# Side-chain swaps in a nanobody modelled against a DUF559 protein

The chosen site on the DUF559 domain-containing protein from Agreia sp. Leaf210 posed a mixed chemical problem. A helix carrying both nonpolar side chains and glutamates lay beside a strand with exposed backbone, so a binder had to cover greasy surface without stranding polar groups. All structures and binding outcomes here were computed, not measured.

Target sequence: MSFFAAFQEQLGDLRNGARVLVKKRGQLRSMSLDILGTSHGQRFAIEYDGEYYHRGKTDHDLAKTAALLDAGYAVVRIREKPLPAVALSHPHLRQIDFGYPRTQKDSGIKAMLAPVVEEATEWLEKLN

Starting nanobody (VHH): QVQLQESGGGLVQPGGSLRLSCAASGRISSRSAMSWFRQAPGKEREFVATATRRRGRTFYADSVQGRFTVSRDNAKNTVYLQMNSLKPEDTAVYYCAIYQVSPSGGSQTYWGQGTQVTVSS

A model of the two together, with the target as the first chain:
């Protein structure tokens, strides 16, 4: 998919749709990640939050994010406008909103993705 | 807070060339892309080309790959579109846009007013 390919091009060695086990409220839970990778020994997840599927689910998104952070993952959430940011602040959490004009879907989305991918990549590279 | 001004449009024969410019003023993020879009009468606005500021990456629509070249002069906050081998189907209003991500993670899109390109014999 175009989100994964854009990040793979810059970060390399990424897994799409990987499942991980993390502790959530004392219980192991299997979670699917859009993008899983490692940078200098730091595991990270990148999640693209489409507005349609995440509308009204900000508390669920927060719980998933908190569990990943507690498990030692760095987390990047890319939130399609007008989704609110999850209400969480953490040095290993980066949230970027993503808005684009209603134009040709594939090519217009790719044009607007480039600064988001660069921001996320730079942030991940500067961790640690 | 960002203003964009396009220039360089005009009438050109098929096979000819034009160079468009777009100057940006205001607060420009290092995490930005300046893009060209175009809109022909009765059609939706479509992506043409993008140049990013920080890493200097370029992206092109398939319909213009190999004929158009996008470039930036970061000192002048200006993006250029060199259009070669122009075809009648390139006729459109060409819009400059800047998409940028703030340090807080919010994003912003700004548009220019457009410049007309007409390719006709």
């Amino acid at each position: 998919m175009s989100f994964f390919a854009a990040f793979q091009e810059q970060l390399g060695d990424l897994r799409n749709g990987a499942r991980v086990l993390v502790k959530k409220r004392g219980q192991l839970r299997s979670m699917s990640l859009d993008i899983l990778g490692t940078s200098h020994g730091q595991r990270f997840a990148i999640e693209y939050d489409g507005e349609y599927y995440h509308r009204g689910k900000t508390d669920h998104d927060l719980a998933k994010t908190a569990a990943l952070l507690d498990a030692g993952y760095a987390v990047v959430r890319i939130r399609e406008k007008p989704l609110p940011a999850v209400a969480l602040s953490h040095p290993h959490l980066r949230q970027i909103d993503f808005g684009y004009p209603r134009t040709q879907k594939d090519s217009g989305i790719k044009a607007m993705l480039a600064p988001v991918v660069e921001e996320a990549t730079e942030w991940l590279e500067k961790l640690n | 807070q960002v203003q964009l001004q396009e220039s360089g449009g005009g009438l050109v024969q098929p096979g000819g060339s034009l160079r468009l410019s777009c100057a940006a003023s205001g607060r420009i993020s290092s995490r930005s892309a300046m893009s060209w879009f175009r809109q022909a009468p009765g059609k939706e606005r479509e992506f043409v080309a993008t140049a990013t500021r920080r890493r200097g990456r370029t992206f092109y629509a398939d319909s213009v790959q190999g004929r158009f070249t996008v470039s930036r002069d970061n000192a002048k906050n200006t993006v250029y579109l060199q259009m070669n081998s122009l075809k009648p189907e390139d006729t459109a209003v060409y819009y400059c846009a800047i998409y940028q991500v703030s340090p807080s993670g919010g994003s912003q899109t700004y548009w220019g007013q457009g410049t007309q390109v007409t390719v006709s014999s």

Each mutant was built on the running best and compared with it. Numbering runs sequentially along each chain rather than by an antibody scheme. Swaps always refer to the binder, and target residues are marked as such.

## CDR1 and CDR2 along the target helix

R54A was predicted to be an affinity-neutral change. The CDR2 arginine had formed a salt bridge with target E122, whereas alanine only grazed target E118. That ion pair appeared dispensable in the starting design, perhaps because water competes well for exposed charges.

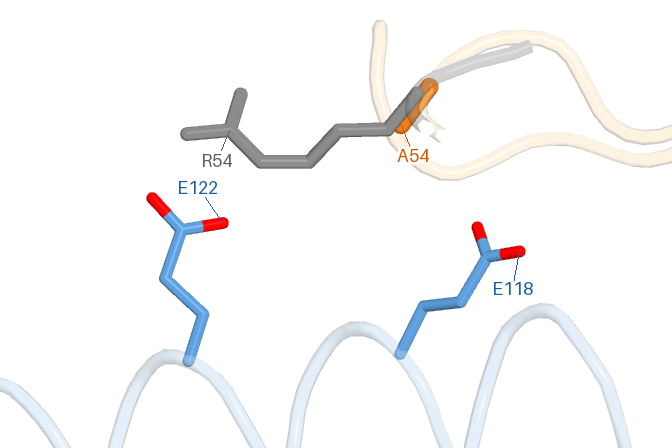
R54A beside target E118 and E122, with the old side chain gray, the new one orange and target residues blue. In every panel, a dashed line is a polar contact in that particular model; the text goes by what most predictions agree on, which may be fewer bonds.

For R31N/R55H, predicted affinity was similar to that of the running best. In CDR1, N31 replaced the arginine's salt bridges to target E119 and E122 with a hydrogen bond to E119. In CDR2, H55 lay against target E118 as the arginine had. Neutral polar groups seemed adequate here, but the starting design remained the running best.

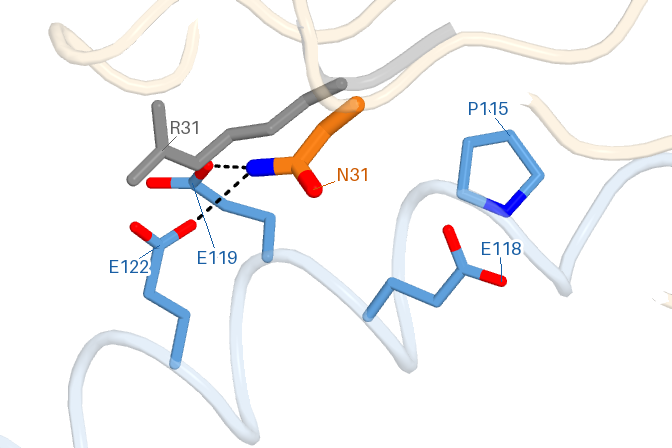
R31N with target P115, E118, E119 and E122.

F59D/G106R was predicted to bind far more tightly and became the running best. In CDR2, F59 had rested on target A114, while D59 contacted target I109 and A111 and hydrogen-bonded to the backbone of target K110 and A111. Aspartate often suits the first turn of a helix, where backbone NH groups lack partners. In CDR3, R106 added a salt bridge to target D97, which glycine had scarcely reached. Either swap or both could have supplied the gain.

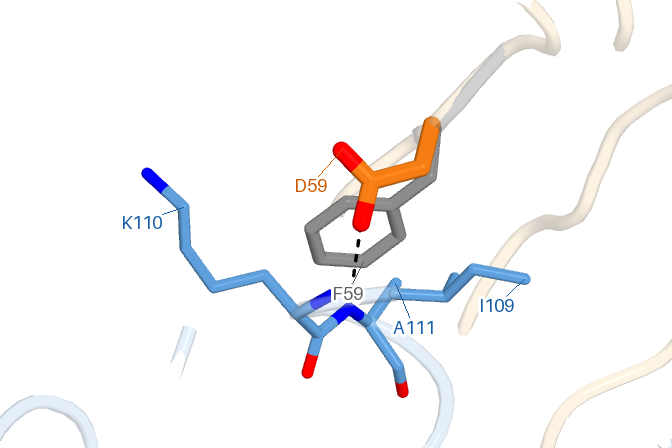
F59D with target I109, K110 and A111, the old binder laid onto the new pose.

Introduced into the running best, S32Y produced a large loss in predicted binding. Both side chains at this CDR1 position only skimmed target P115, so direct contacts did not explain the result. The bulky ring may have disturbed its neighbors, since binder T52 lost its packing against target A111, and binder R54 against target E118.

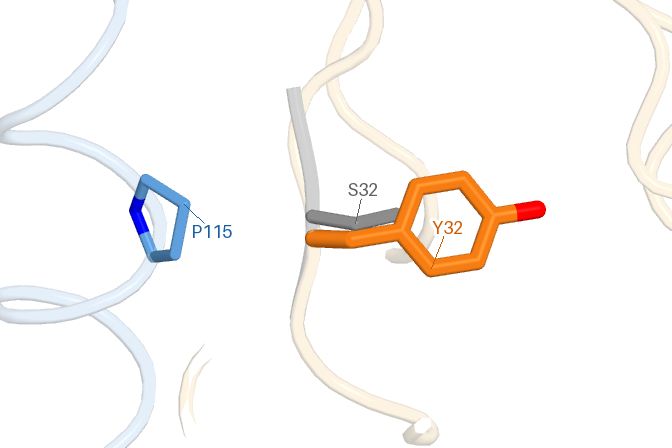
S32Y next to target P115.

With R54I/D59F, affinity was expected to fall sharply. I54 largely gave up the arginine's contact with target E118. F59 lay against target K110, A111 and A114 but could not make the aspartate's hydrogen bonds. Because R54A had been tolerated earlier, position 59 was the likelier cause, although this mutant did not isolate it.

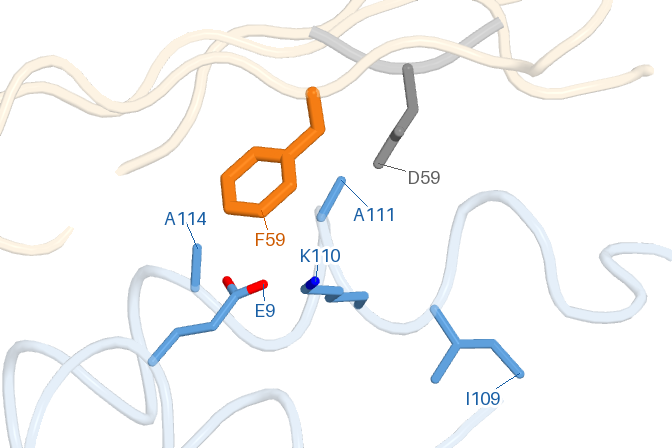
D59F with target E9, I109, K110, A111 and A114.

## The base of CDR3 and its surroundings

With S32T/T58I/Y99K present, the binder's modelled hold loosened greatly, and no reliable pose emerged. Binder S32 and T58 had been marginal to the interface, but Y99 in CDR3 had covered target G99, Y100, P101, M112 and P115. Placing a charge on this largely nonpolar patch was a plausible cause, though the other swaps may have contributed.

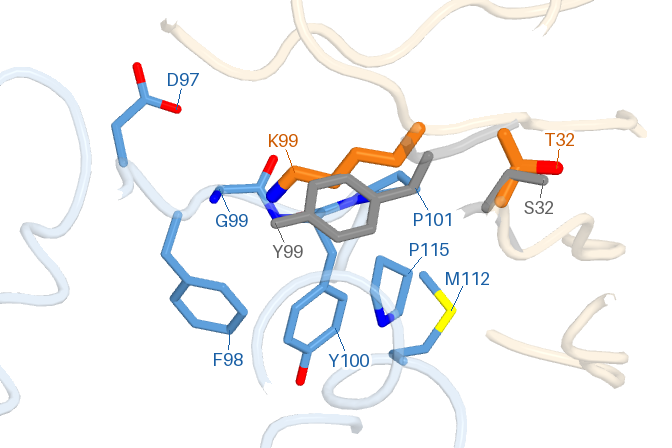
Y99K and S32T, laid onto the earlier design's pose, with target D97, F98, G99, Y100, P101, M112 and P115.

A97M was an affinity-neutral change in the predictions and was not kept. At the start of CDR3, alanine had brushed target P101, and methionine merely brushed target A111. The longer side chain found no substantial surface to cover.

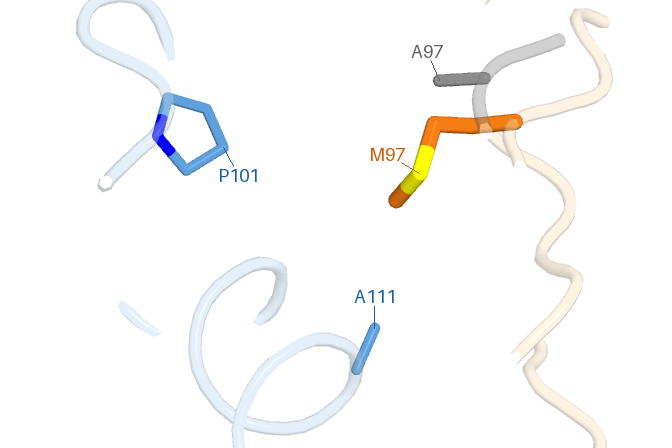
A97M with target P101 and A111.

For Y99F, predicted affinity was higher, and this mutant became the running best. The pose shifted, and the ring left target G99, Y100, P101 and P115 to sit on target A111 and M112. Framework residue F37 likewise moved from target P101 to target G108 and M112. Removing the hydroxyl probably let the ring settle on the nonpolar helix face without burying a polar group.

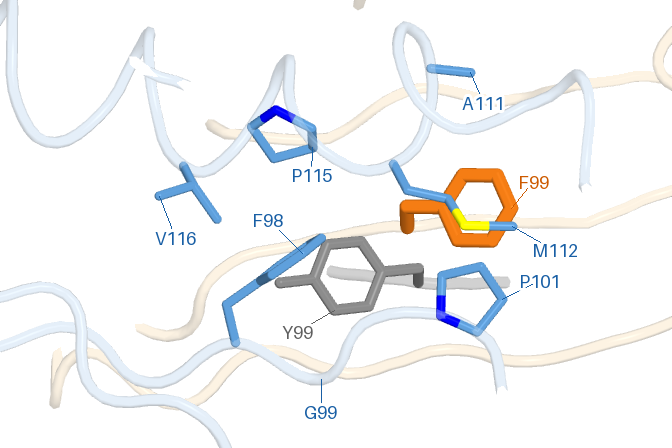
Y99F with target F98, G99, P101, A111, M112, P115 and V116.

R31S/D59L/S107H was predicted to bind more tightly still and was carried forward. In CDR3, H107 kept the serine's backbone hydrogen bonds to target K81 and D97, added packing against target F98 and M112, and hydrogen-bonded to the M112 backbone. S31 traded salt bridges for a hydrogen bond to target E119, and shed the arginine's unfavorable proximity to target K126. D59 had by then been paired with the charge of target K110, and leucine retained only the packing. The added histidine contacts offered an attractive explanation, but no swap was isolated.

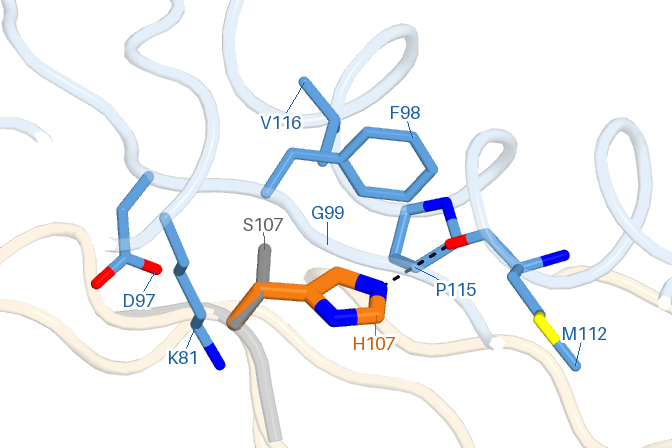
S107H with target K81, D97, F98, G99, M112, P115 and V116.

Introduced into the running best, S31V/F99L produced a loss in predicted binding. Valine could not hydrogen-bond to target E119 and made no lasting contact. Leucine reached only target M112, whereas phenylalanine had by then spanned target A111, M112 and P115. Both the missing polar contact and the smaller nonpolar footprint may have mattered.

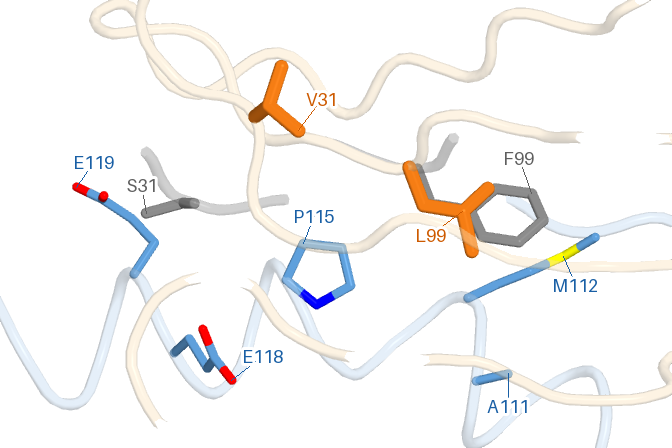
F99L and S31V with target A111, M112, P115, E118 and E119.

## CDR1 and the CDR3 loop

With S31N/Q100L/S104H, affinity was expected to stay put, and the running best was retained. N31 hydrogen-bonded to target E122 as well as E119, again suggesting that a neutral polar residue suited this spot. In CDR3, position 100 stayed at the fringe of target P115, and position 104 at the fringe of target R94 and Q95.

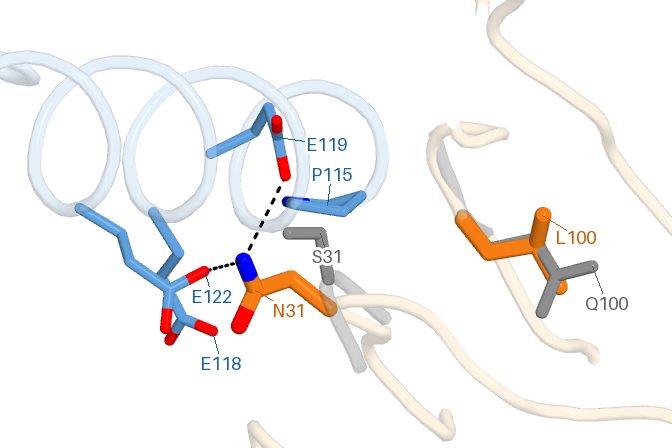
S31N and Q100L with target P115, E118, E119 and E122.

With S35G present, the modelled hold was about the same, and the swap was not kept. The CDR1 serine had made only glancing contact with target A111, so glycine had little to lose.

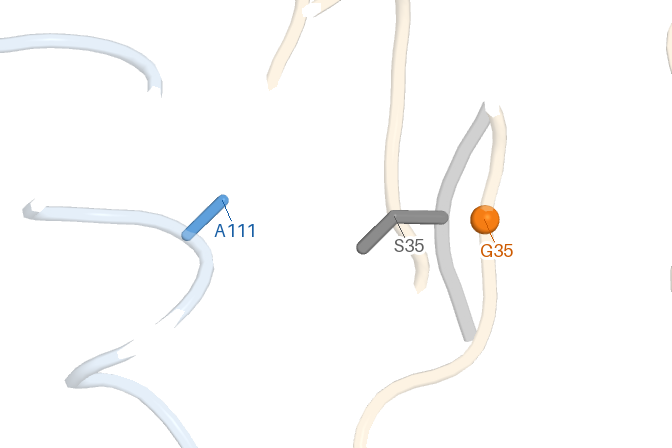
S35G near target A111.

F99Y/R106G/H107S was predicted to be a strongly affinity-reducing change. It restored the starting CDR3. S107 still hydrogen-bonded to target K81 and D97 but lacked the histidine's contacts with target F98 and M112. Y99 left target A111, touched target F98 and hydrogen-bonded to the backbone of target G99. R106 had been only marginally in contact with target D97, as was glycine. The result supported these CDR3 swaps as a group without apportioning credit.

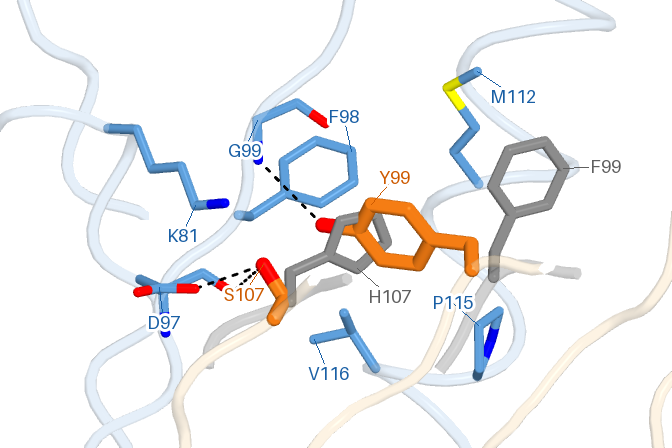
H107S and F99Y with target K81, D97, F98, G99, M112, P115 and V116.

## The CDR2 arginines and the strand edge

For R57V/G105N, predicted affinity was similar, and the running best stood. V57 in CDR2 lost the salt bridge to target E9. N105 in CDR3 kept the backbone pairing with target D97, lay along target R94, Q95 and I96, and hydrogen-bonded to R94 and the Q95 backbone. Binder P103 meanwhile lost its backbone bond to target R94. Gains and losses may have cancelled, or each may have been small.

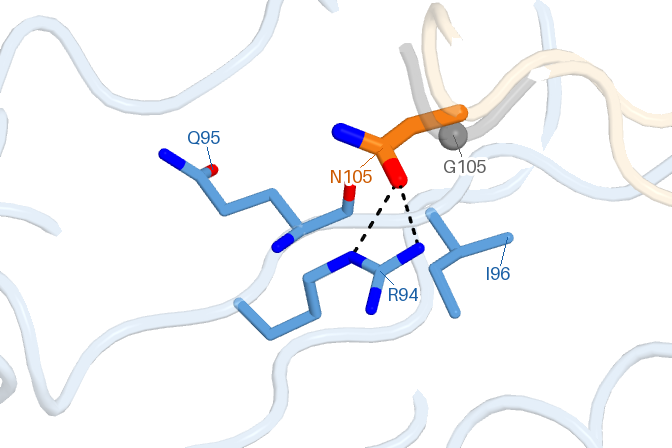
G105N with target R94, Q95 and I96.

R54K/F99E/S104N was predicted to bind less tightly than the running best. K54 preserved the salt bridge to target E122 but lost contact with target E118, and N104 remained peripheral. E99 still met target M112 and P115 but left target A111, while binder H107 lost its packing against target M112. A carboxylate on this nonpolar patch was the likeliest liability.

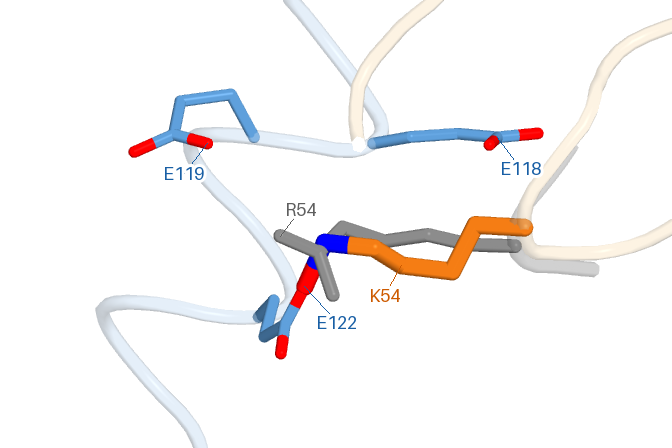
R54K with target E118, E119 and E122.

Introduced into the running best, R53Y/R54E/R55N produced a large loss in predicted binding. R53 had been peripheral, but R54 and R55 had lain against target E118 and formed salt bridges with target E122 and E125, respectively. The pose shifted, none of the replacements held a stable contact, and binder S31 lost target E119. Although R54 alone had been dispensable earlier, stripping the whole basic cluster and adding an acid probably set CDR2 against the glutamates.

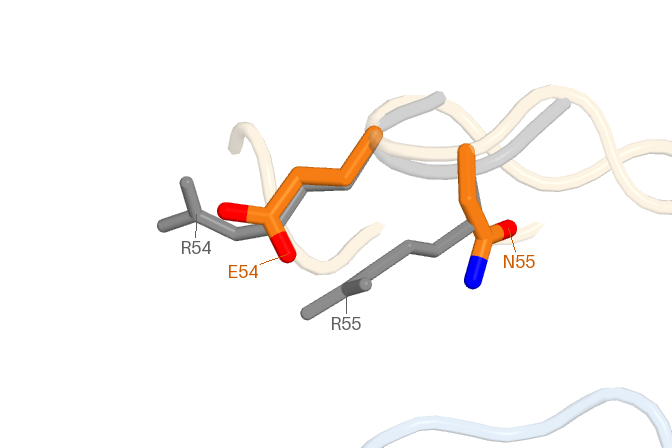
R55N and R54E, with the old binder laid onto the new pose and no target residue close enough to be drawn.

## The whole interface

The best design overall carried R31S/F59L/Y99F/G106R/S107H. It was predicted to bind far better than the start, with a confidently modelled interface.

Final sequence: QVQLQESGGGLVQPGGSLRLSCAASGRISSSSAMSWFRQAPGKEREFVATATRRRGRTLYADSVQGRFTVSRDNAKNTVYLQMNSLKPEDTAVYYCAIFQVSPSGRHQTYWGQGTQVTVSS

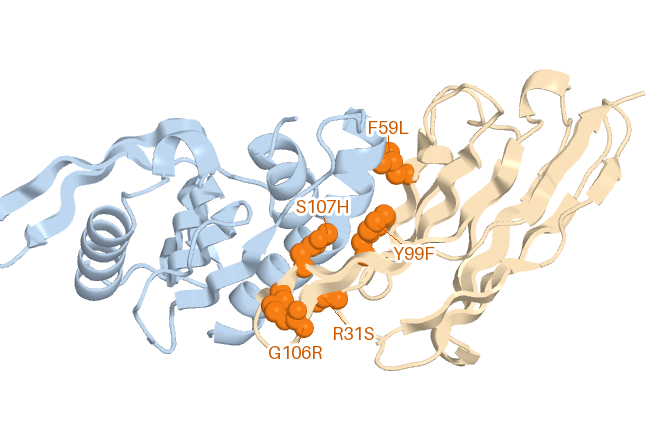
The final complex, with the target pale blue, the binder pale orange and side chains that differ from the start as orange spheres.

The predictions favored nonpolar cover over target A111, M112 and P115, centered on phenylalanine at binder position 99 and flanked by binder F37, F47 and V101. Tyrosine at 99 fared worse, as did mutants containing leucine or a charge there. The favored CDR3 held target K81, R94 and D97 through its backbone, with histidine at 107 reaching target F98 and M112. It also carried R106, whose separate contribution was unresolved.

Along target E118, E119, E122 and E125, the predictions favored a small polar residue at binder position 31 and a basic CDR2 overall, though individual salt bridges were expendable. Beside target K110, aspartate and leucine at binder position 59 each featured in improved designs. The changes to avoid were a bulky ring at binder position 32, charge on the nonpolar patch, wholesale replacement of the CDR2 arginines and, probably, a return to phenylalanine at 59.